# Antibody variants against urease subunit gamma

The target is urease subunit gamma from Ureaplasma parvum serovar 3.

Target sequence: MNLSLREVQKLLITVAADVARRRLARGLKLNYSEAVALITDHVMEGARDGKLVADLMQSAREVLRVDQVMEGVDTMVSIIQVEVTFPDGTKLVSVHDPIYK

Starting antibody Fv, numbered sequentially along each chain: VH: QVQLVESGGGVVRPGRSLRLSCAASGFIFSDQDYNWVRQAPGKGLEWVAYIDNLGDDIYYRDSVKGRFTISRDDSKNTLYLQMNSLRTEDTAVYYCARNQSYTISIDVRLIIMDVWGLGTTVTVSS VL: DIVMTQSPLSLSVTPGEPASISCRSSQSVVNEYGESVLDWYLQKPGHSPQLLIYLASYRFSGVPDRFSGSGSGTEYTLKISRVEAEDVGVYYCMQSLQWPLTFGQGTKLEIK

All structures and outcomes here are computed predictions, and none has been verified by measurement.

## Variant 1

Q: Does heavy-chain Ile104 to Leu make predicted binding worse?

A: No, it is better, and this becomes the baseline. In CDR-H3, Leu keeps the backbone hydrogen bonds to target Gln81 and Glu83 and the contact with Gln9. It also reaches target Val82, suggesting a better hydrophobic fit.

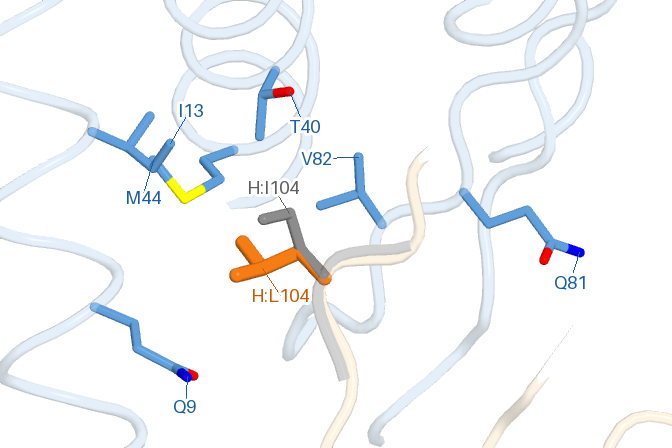
Heavy-chain Ile104 (gray) to Leu (orange), with target residues including Gln9 and Val82 in blue. In every panel, a dashed line is a polar contact in that particular model; a bond that most other predictions lack is treated as absent in the text.

## Variant 2

Q: Does light-chain Glu35 to Asn improve predicted binding?

A: No, it is a large regression. This CDR-L1 Glu hydrogen-bonds to target Gln81 and Ser94, whereas Asn only grazes them. The shorter side chain probably cannot span the gap.

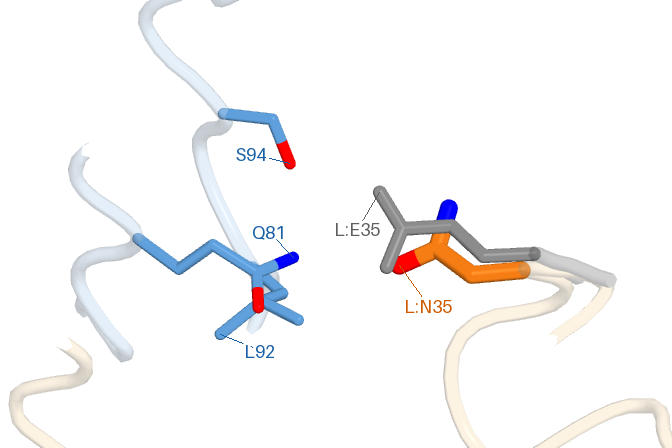
Light-chain Glu35 to Asn, beside target Gln81, Leu92 and Ser94.

## Variant 3

Q: Would you keep or drop heavy-chain Gln100 to Ser with light-chain Tyr33 to Phe?

A: Keep the pair as the new baseline; predicted binding improves. Ser gives up contacts with target Thr75, Met76 and Val77, but adds a hydrogen bond to Ser78 alongside the backbone one. Phe loses a hydrogen bond to target Glu83, yet still lies against Glu83, Lys91 and Leu92, and now Thr90. Neither replacement can be credited alone.

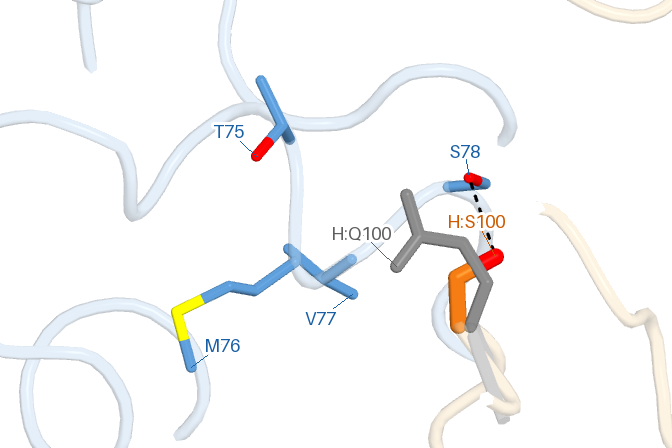
Heavy-chain Gln100 to Ser, beside target Thr75 through Ser78.

## Variant 4

Q: Is the light-chain Tyr58 to Asp variant predicted to bind worse than the baseline?

A: Yes, far worse. The CDR-L2 ring rests against target His96, and with Asp the antibody has no reliable placement. A short, charged group probably cannot replace that aromatic contact.

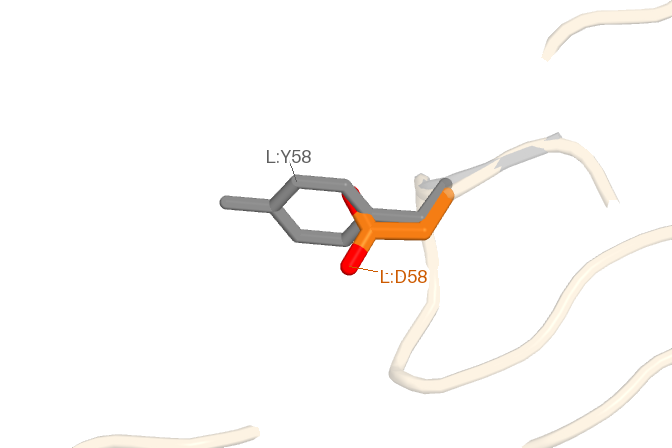
Light-chain Tyr58 to Asp, with the earlier antibody laid onto the new pose.

## Variant 5

Q: Is heavy-chain Leu104 to Phe an improvement?

A: Yes, a slight one is predicted, and Phe joins the baseline. It retains Leu's contacts and adds target Ile13, Thr40 and Met44. The larger ring seems to suit this mostly nonpolar patch on the helices.

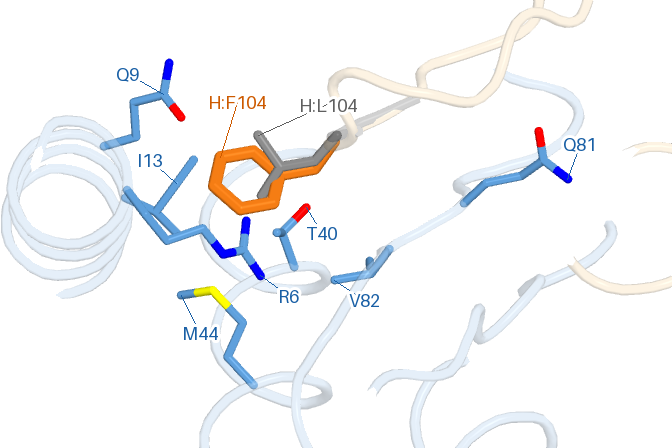
Heavy-chain Leu104 to Phe, among target Ile13, Thr40, Met44 and Val82.

## Variant 6

Q: Would you keep heavy-chain Ser100 to Leu, Tyr102 to Val and Phe104 to Ile together?

A: Drop them; predicted binding suffers badly. The baseline residues bond to target Ser78 and cover Val36, Ile80 and the patch around Ile13. No dependable complex emerges after the replacements, so the blame cannot be divided.

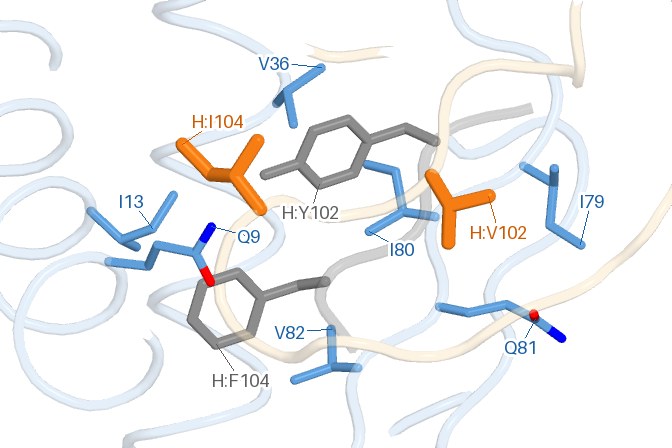
Heavy-chain Phe104 to Ile and Tyr102 to Val, near target Ile13, Val36 and Ile80.

## Variant 7

Q: Do heavy-chain Ser100 to Gln and Ser101 to Gly weaken predicted binding?

A: Yes, it is worse. Gln bonds to the target backbone at Thr75, Val77 and Ser78, but Ser100's backbone-to-backbone bond with Ser78 disappears. Heavy-chain Asp31 and Gln32 also let go of target Met76. Position 101 makes little contact either way, though Gly might loosen the loop.

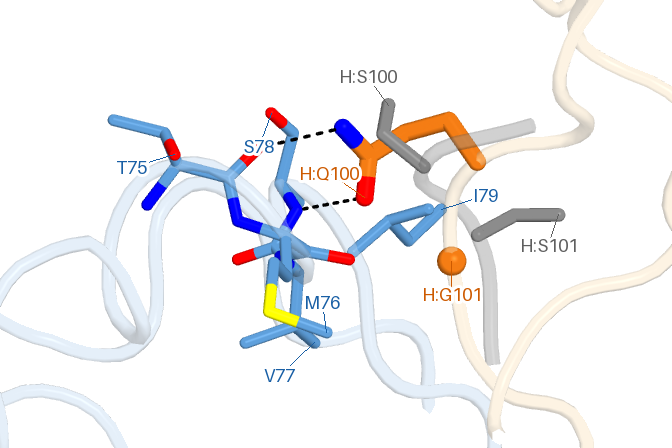
Heavy-chain Ser100 to Gln and Ser101 to Gly, along target Thr75 through Ile79.

## Variant 8

Q: Do heavy-chain Asp31 to Val and Phe104 to Leu improve on the baseline?

A: No; modelled binding is neither better nor worse, so the baseline stands. In CDR-H1, Val keeps target Tyr32 but loses Met76. Leu keeps target Gln9, Ile13 and Val82 but loses Thr40 and Met44. The lost contacts appear to matter little in this combination.

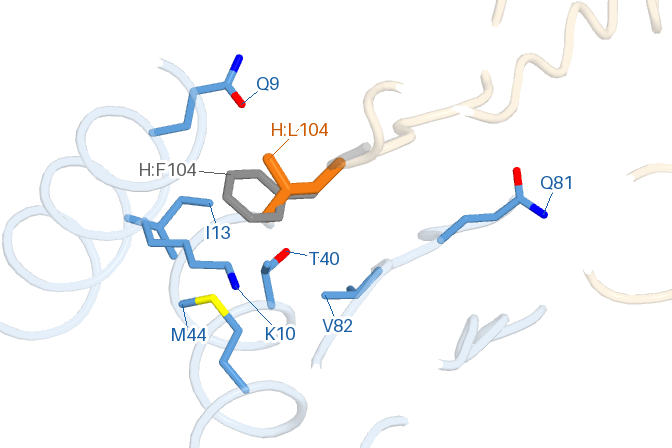
Heavy-chain Phe104 to Leu, facing target Ile13, Thr40 and Met44.

## Variant 9

Q: Would you keep or drop heavy-chain Tyr102 to Ala?

A: Drop it; predicted binding suffers. Ala preserves the backbone bonds to target Ile79 and Gln81 but no longer covers Val36 and Ile80. Heavy-chain Phe104 also loses target Ile13 and Thr40, so the Tyr ring may help seat its neighbor.

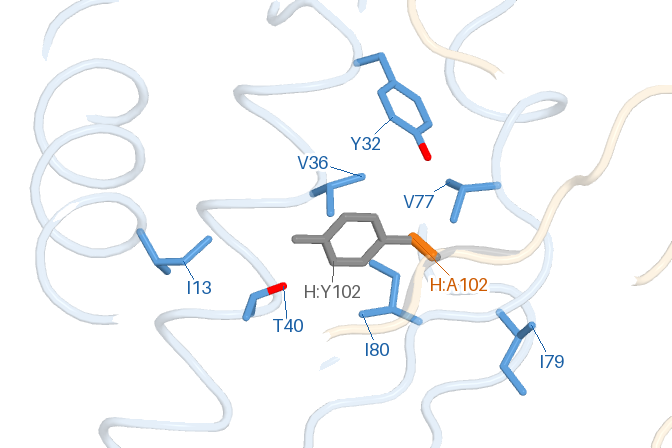
Heavy-chain Tyr102 to Ala, near target Val36, Ile79 and Ile80.

## Variant 10

Q: Is heavy-chain Phe104 to Ile with light-chain Phe33 to Tyr worse than the baseline?

A: Yes, it is predicted to be worse. Tyr regains its hydrogen bond to target Glu83 while heavy-chain Ser105 loses its own, and Ile's packing shrinks to target Gln9 alone. Variants 1 and 5 suggest that Ile explains at least part of the decline.

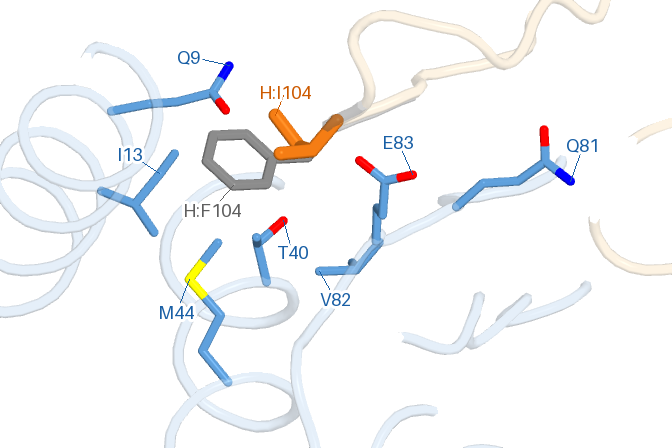
Heavy-chain Phe104 to Ile, with target Gln9, Ile13 and Val82.

## Variant 11

Q: Does heavy-chain Asp31 to Leu improve predicted binding?

A: No; it stays about level, and Asp remains. Both residues touch target Tyr32 and Met76, and nearby contacts show mixed gains and losses. Extra hydrophobicity seems to offer little here.

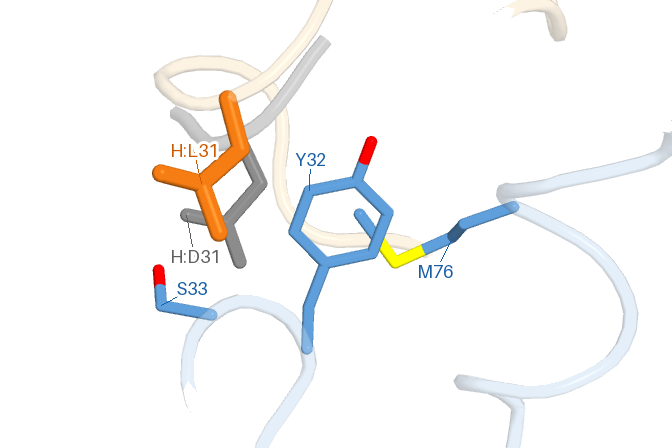
Heavy-chain Asp31 to Leu, beside target Tyr32, Ser33 and Met76.

## Variant 12

Q: Would you keep or drop light-chain Phe60 to Leu?

A: Drop it; predicted binding falls sharply. Either CDR-L2 residue only brushes target Ser78. Elsewhere, heavy-chain Asp31 loses target Met76 and heavy-chain Val108 loses target Leu92, while other contacts appear. These shifts do not explain so large a loss.

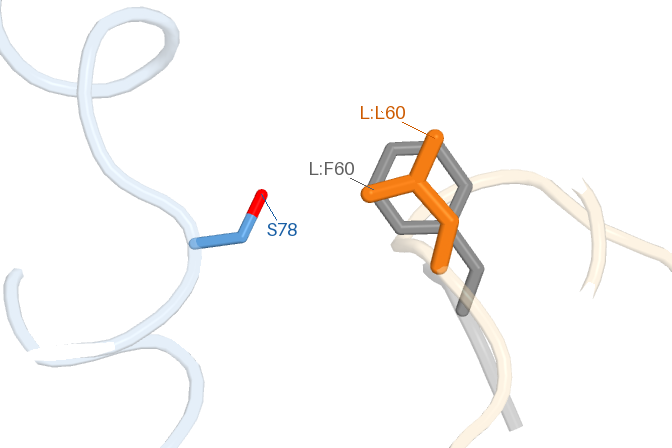
Light-chain Phe60 to Leu, near target Ser78.

## Variant 13

Q: Is heavy-chain Phe104 to Glu with light-chain Tyr58 to Asn expected to bind worse?

A: Yes, far worse. The rings that met the target's Ile13 patch and His96 are both gone, and the antibody's position becomes uncertain. Burying Glu's charge is probably costly, but variant 4 suggests that losing Tyr58 could be enough.

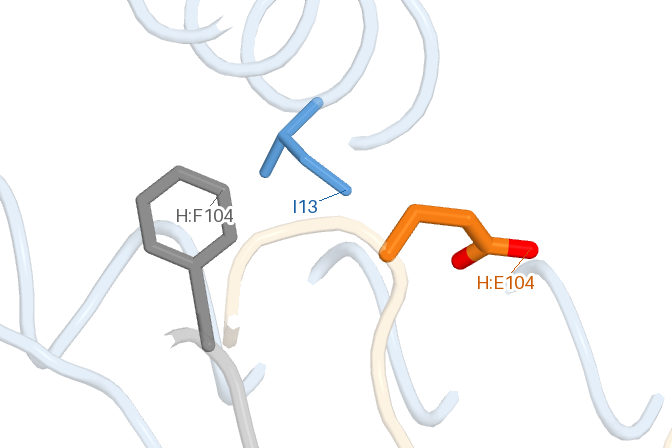
Heavy-chain Phe104 to Glu near target Ile13, with the earlier antibody laid onto the new pose.

## Variant 14

Q: Does heavy-chain Ser100 to Gly represent an improvement?

A: No, a large regression is predicted. Ser holds target Ser78 through backbone and side-chain hydrogen bonds, whereas Gly yields no trustworthy complex. The missing hydroxyl and a more flexible backbone may both contribute.

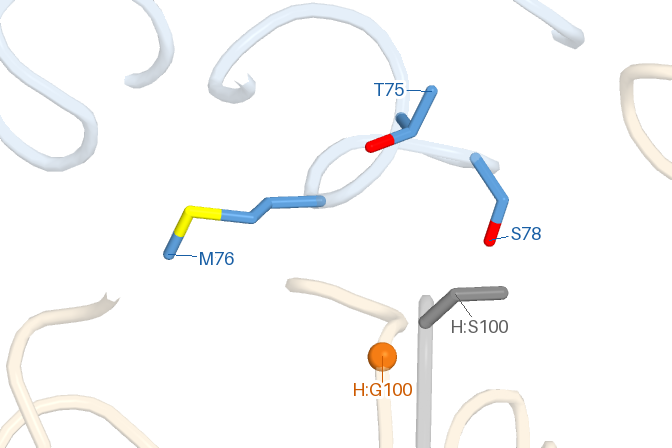
Heavy-chain Ser100 to Gly, beside target Thr75, Met76 and Ser78.

## Variant 15

Q: Would you keep heavy-chain Ile28 to Ser and Ile106 to Leu, together with light-chain Glu35 to Gln?

A: Keep all three as the new baseline; predicted binding improves. Where Ile106 only skims target Glu83, Leu settles against Leu5 and Arg6 on a target helix. Ser28 still touches target Met76, and Gln35 preserves the bonds to target Gln81 and Ser94. The added helix contact is a plausible cause, but no variant isolates it.

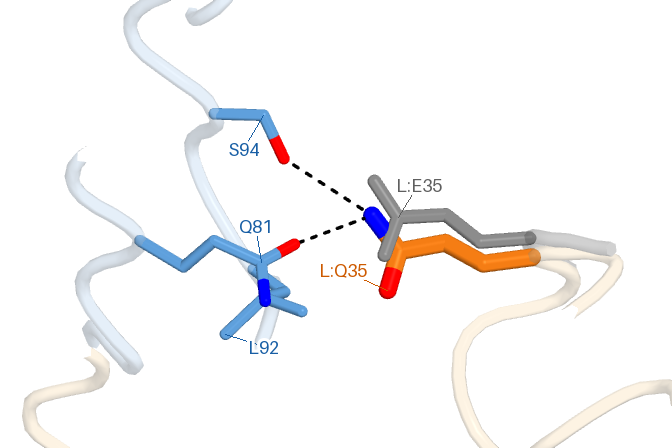
Light-chain Glu35 to Gln, facing target Gln81, Leu92 and Ser94.

## Variant 16

Q: Does heavy-chain Tyr102 to Phe make predicted binding worse?

A: Yes, far worse. Tyr lies against target Val36 and Ile80, and removing just its hydroxyl leaves no convincing binding arrangement. Its modelled hydrogen bonds to the target use only the backbone, so the contacts leave this unexplained.

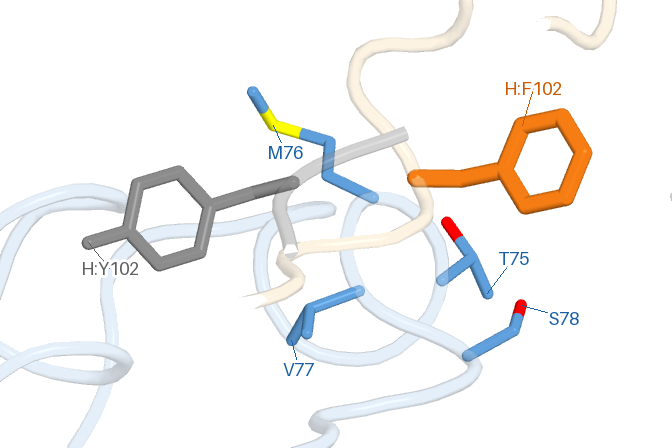
Heavy-chain Tyr102 to Phe near target Thr75 through Ser78, with the earlier antibody laid onto the new pose.

## Variant 17

Q: Does heavy-chain Phe104 to Leu with light-chain Gln35 to Glu improve predicted binding?

A: No; it is comparable, and the baseline stands. Leu loses target Lys10, Ile13 and Met44, while Glu keeps the bonds to target Gln81 and Ser94. A new salt bridge between heavy-chain Asp107 and target Arg6 may offset the reduced packing.

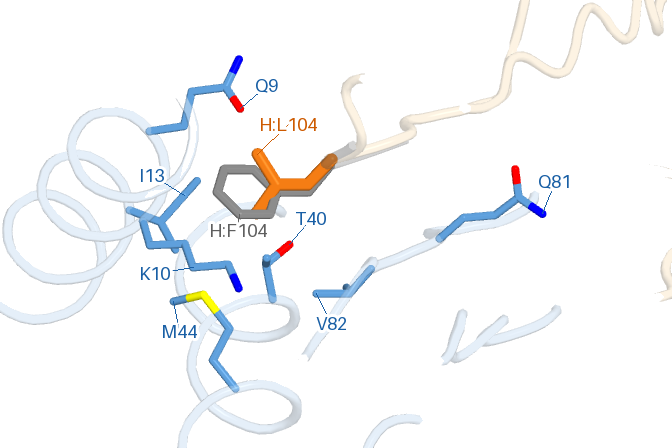
Heavy-chain Phe104 to Leu, among target Lys10, Ile13, Thr40 and Met44.

## Variant 18

Q: Would you keep heavy-chain Ser28 to Met, Phe104 to Pro and Asp114 to Asn?

A: Drop them; predicted binding suffers greatly. Met hardly reaches target Met76, although Asn gains a bond to the backbone of target Thr75. Pro loses most of Phe's packing and the backbone bonds to target Gln81 and Glu83. Lacking an amide hydrogen, Pro is the likeliest culprit, though it is not tested alone.

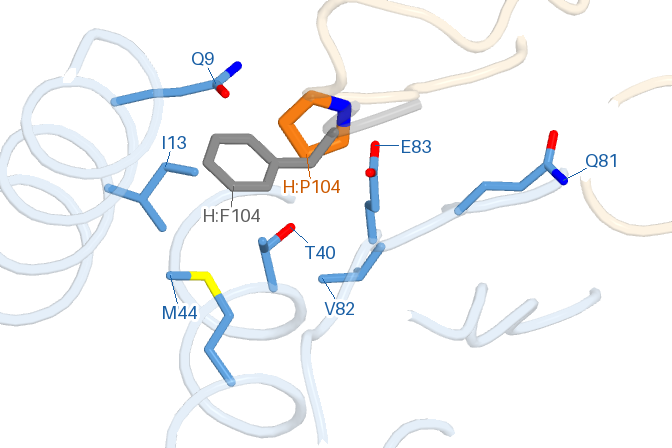
Heavy-chain Phe104 to Pro, with target Gln9, Ile13, Gln81 and Glu83.

## What this target wants from a binder

Variant 15 is the best overall, with a confidently modelled interface and far better predicted binding than the start. It carries heavy-chain Ser28, Ser100, Phe104 and Leu106, plus light-chain Phe33 and Gln35.

Final sequence: VH: QVQLVESGGGVVRPGRSLRLSCAASGFSFSDQDYNWVRQAPGKGLEWVAYIDNLGDDIYYRDSVKGRFTISRDDSKNTLYLQMNSLRTEDTAVYYCARNSSYTFSLDVRLIIMDVWGLGTTVTVSS VL: DIVMTQSPLSLSVTPGEPASISCRSSQSVVNEFGQSVLDWYLQKPGHSPQLLIYLASYRFSGVPDRFSGSGSGTEYTLKISRVEAEDVGVYYCMQSLQWPLTFGQGTKLEIK

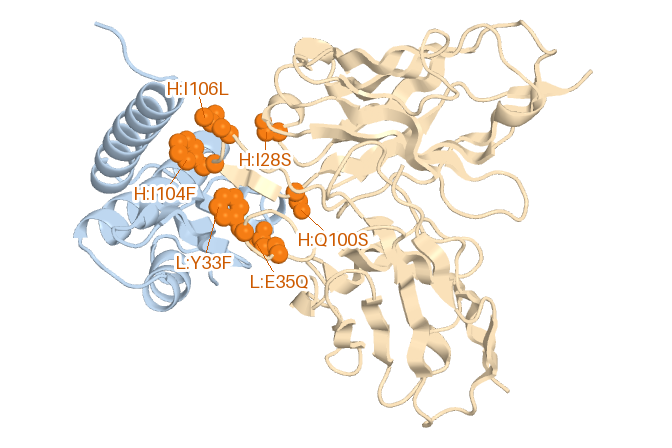
The final complex, with the target pale blue, the antibody pale orange and side chains that differ from the start as orange spheres.

The predictions favor a CDR-H3 whose backbone pairs with the target from Ser78 to Glu83. On the heavy chain, they favor a small, hydrogen-bonding Ser at 100, Tyr specifically at 102, and a large hydrophobic residue at 104, with Phe narrowly ahead of Leu. Leu106 may help by reaching the target helix, while position 31 is tolerant.

On the light chain, they favor a ring at 33, Tyr at 58, Phe at 60, and Glu or Gln at 35, long enough to reach target Gln81 and Ser94.

They argue against shortening light-chain 35, removing the rings at light-chain 58 or 60, or placing Gly at heavy-chain 100. On the evidence of combined replacements only, Glu and Pro at heavy-chain 104 are also best avoided.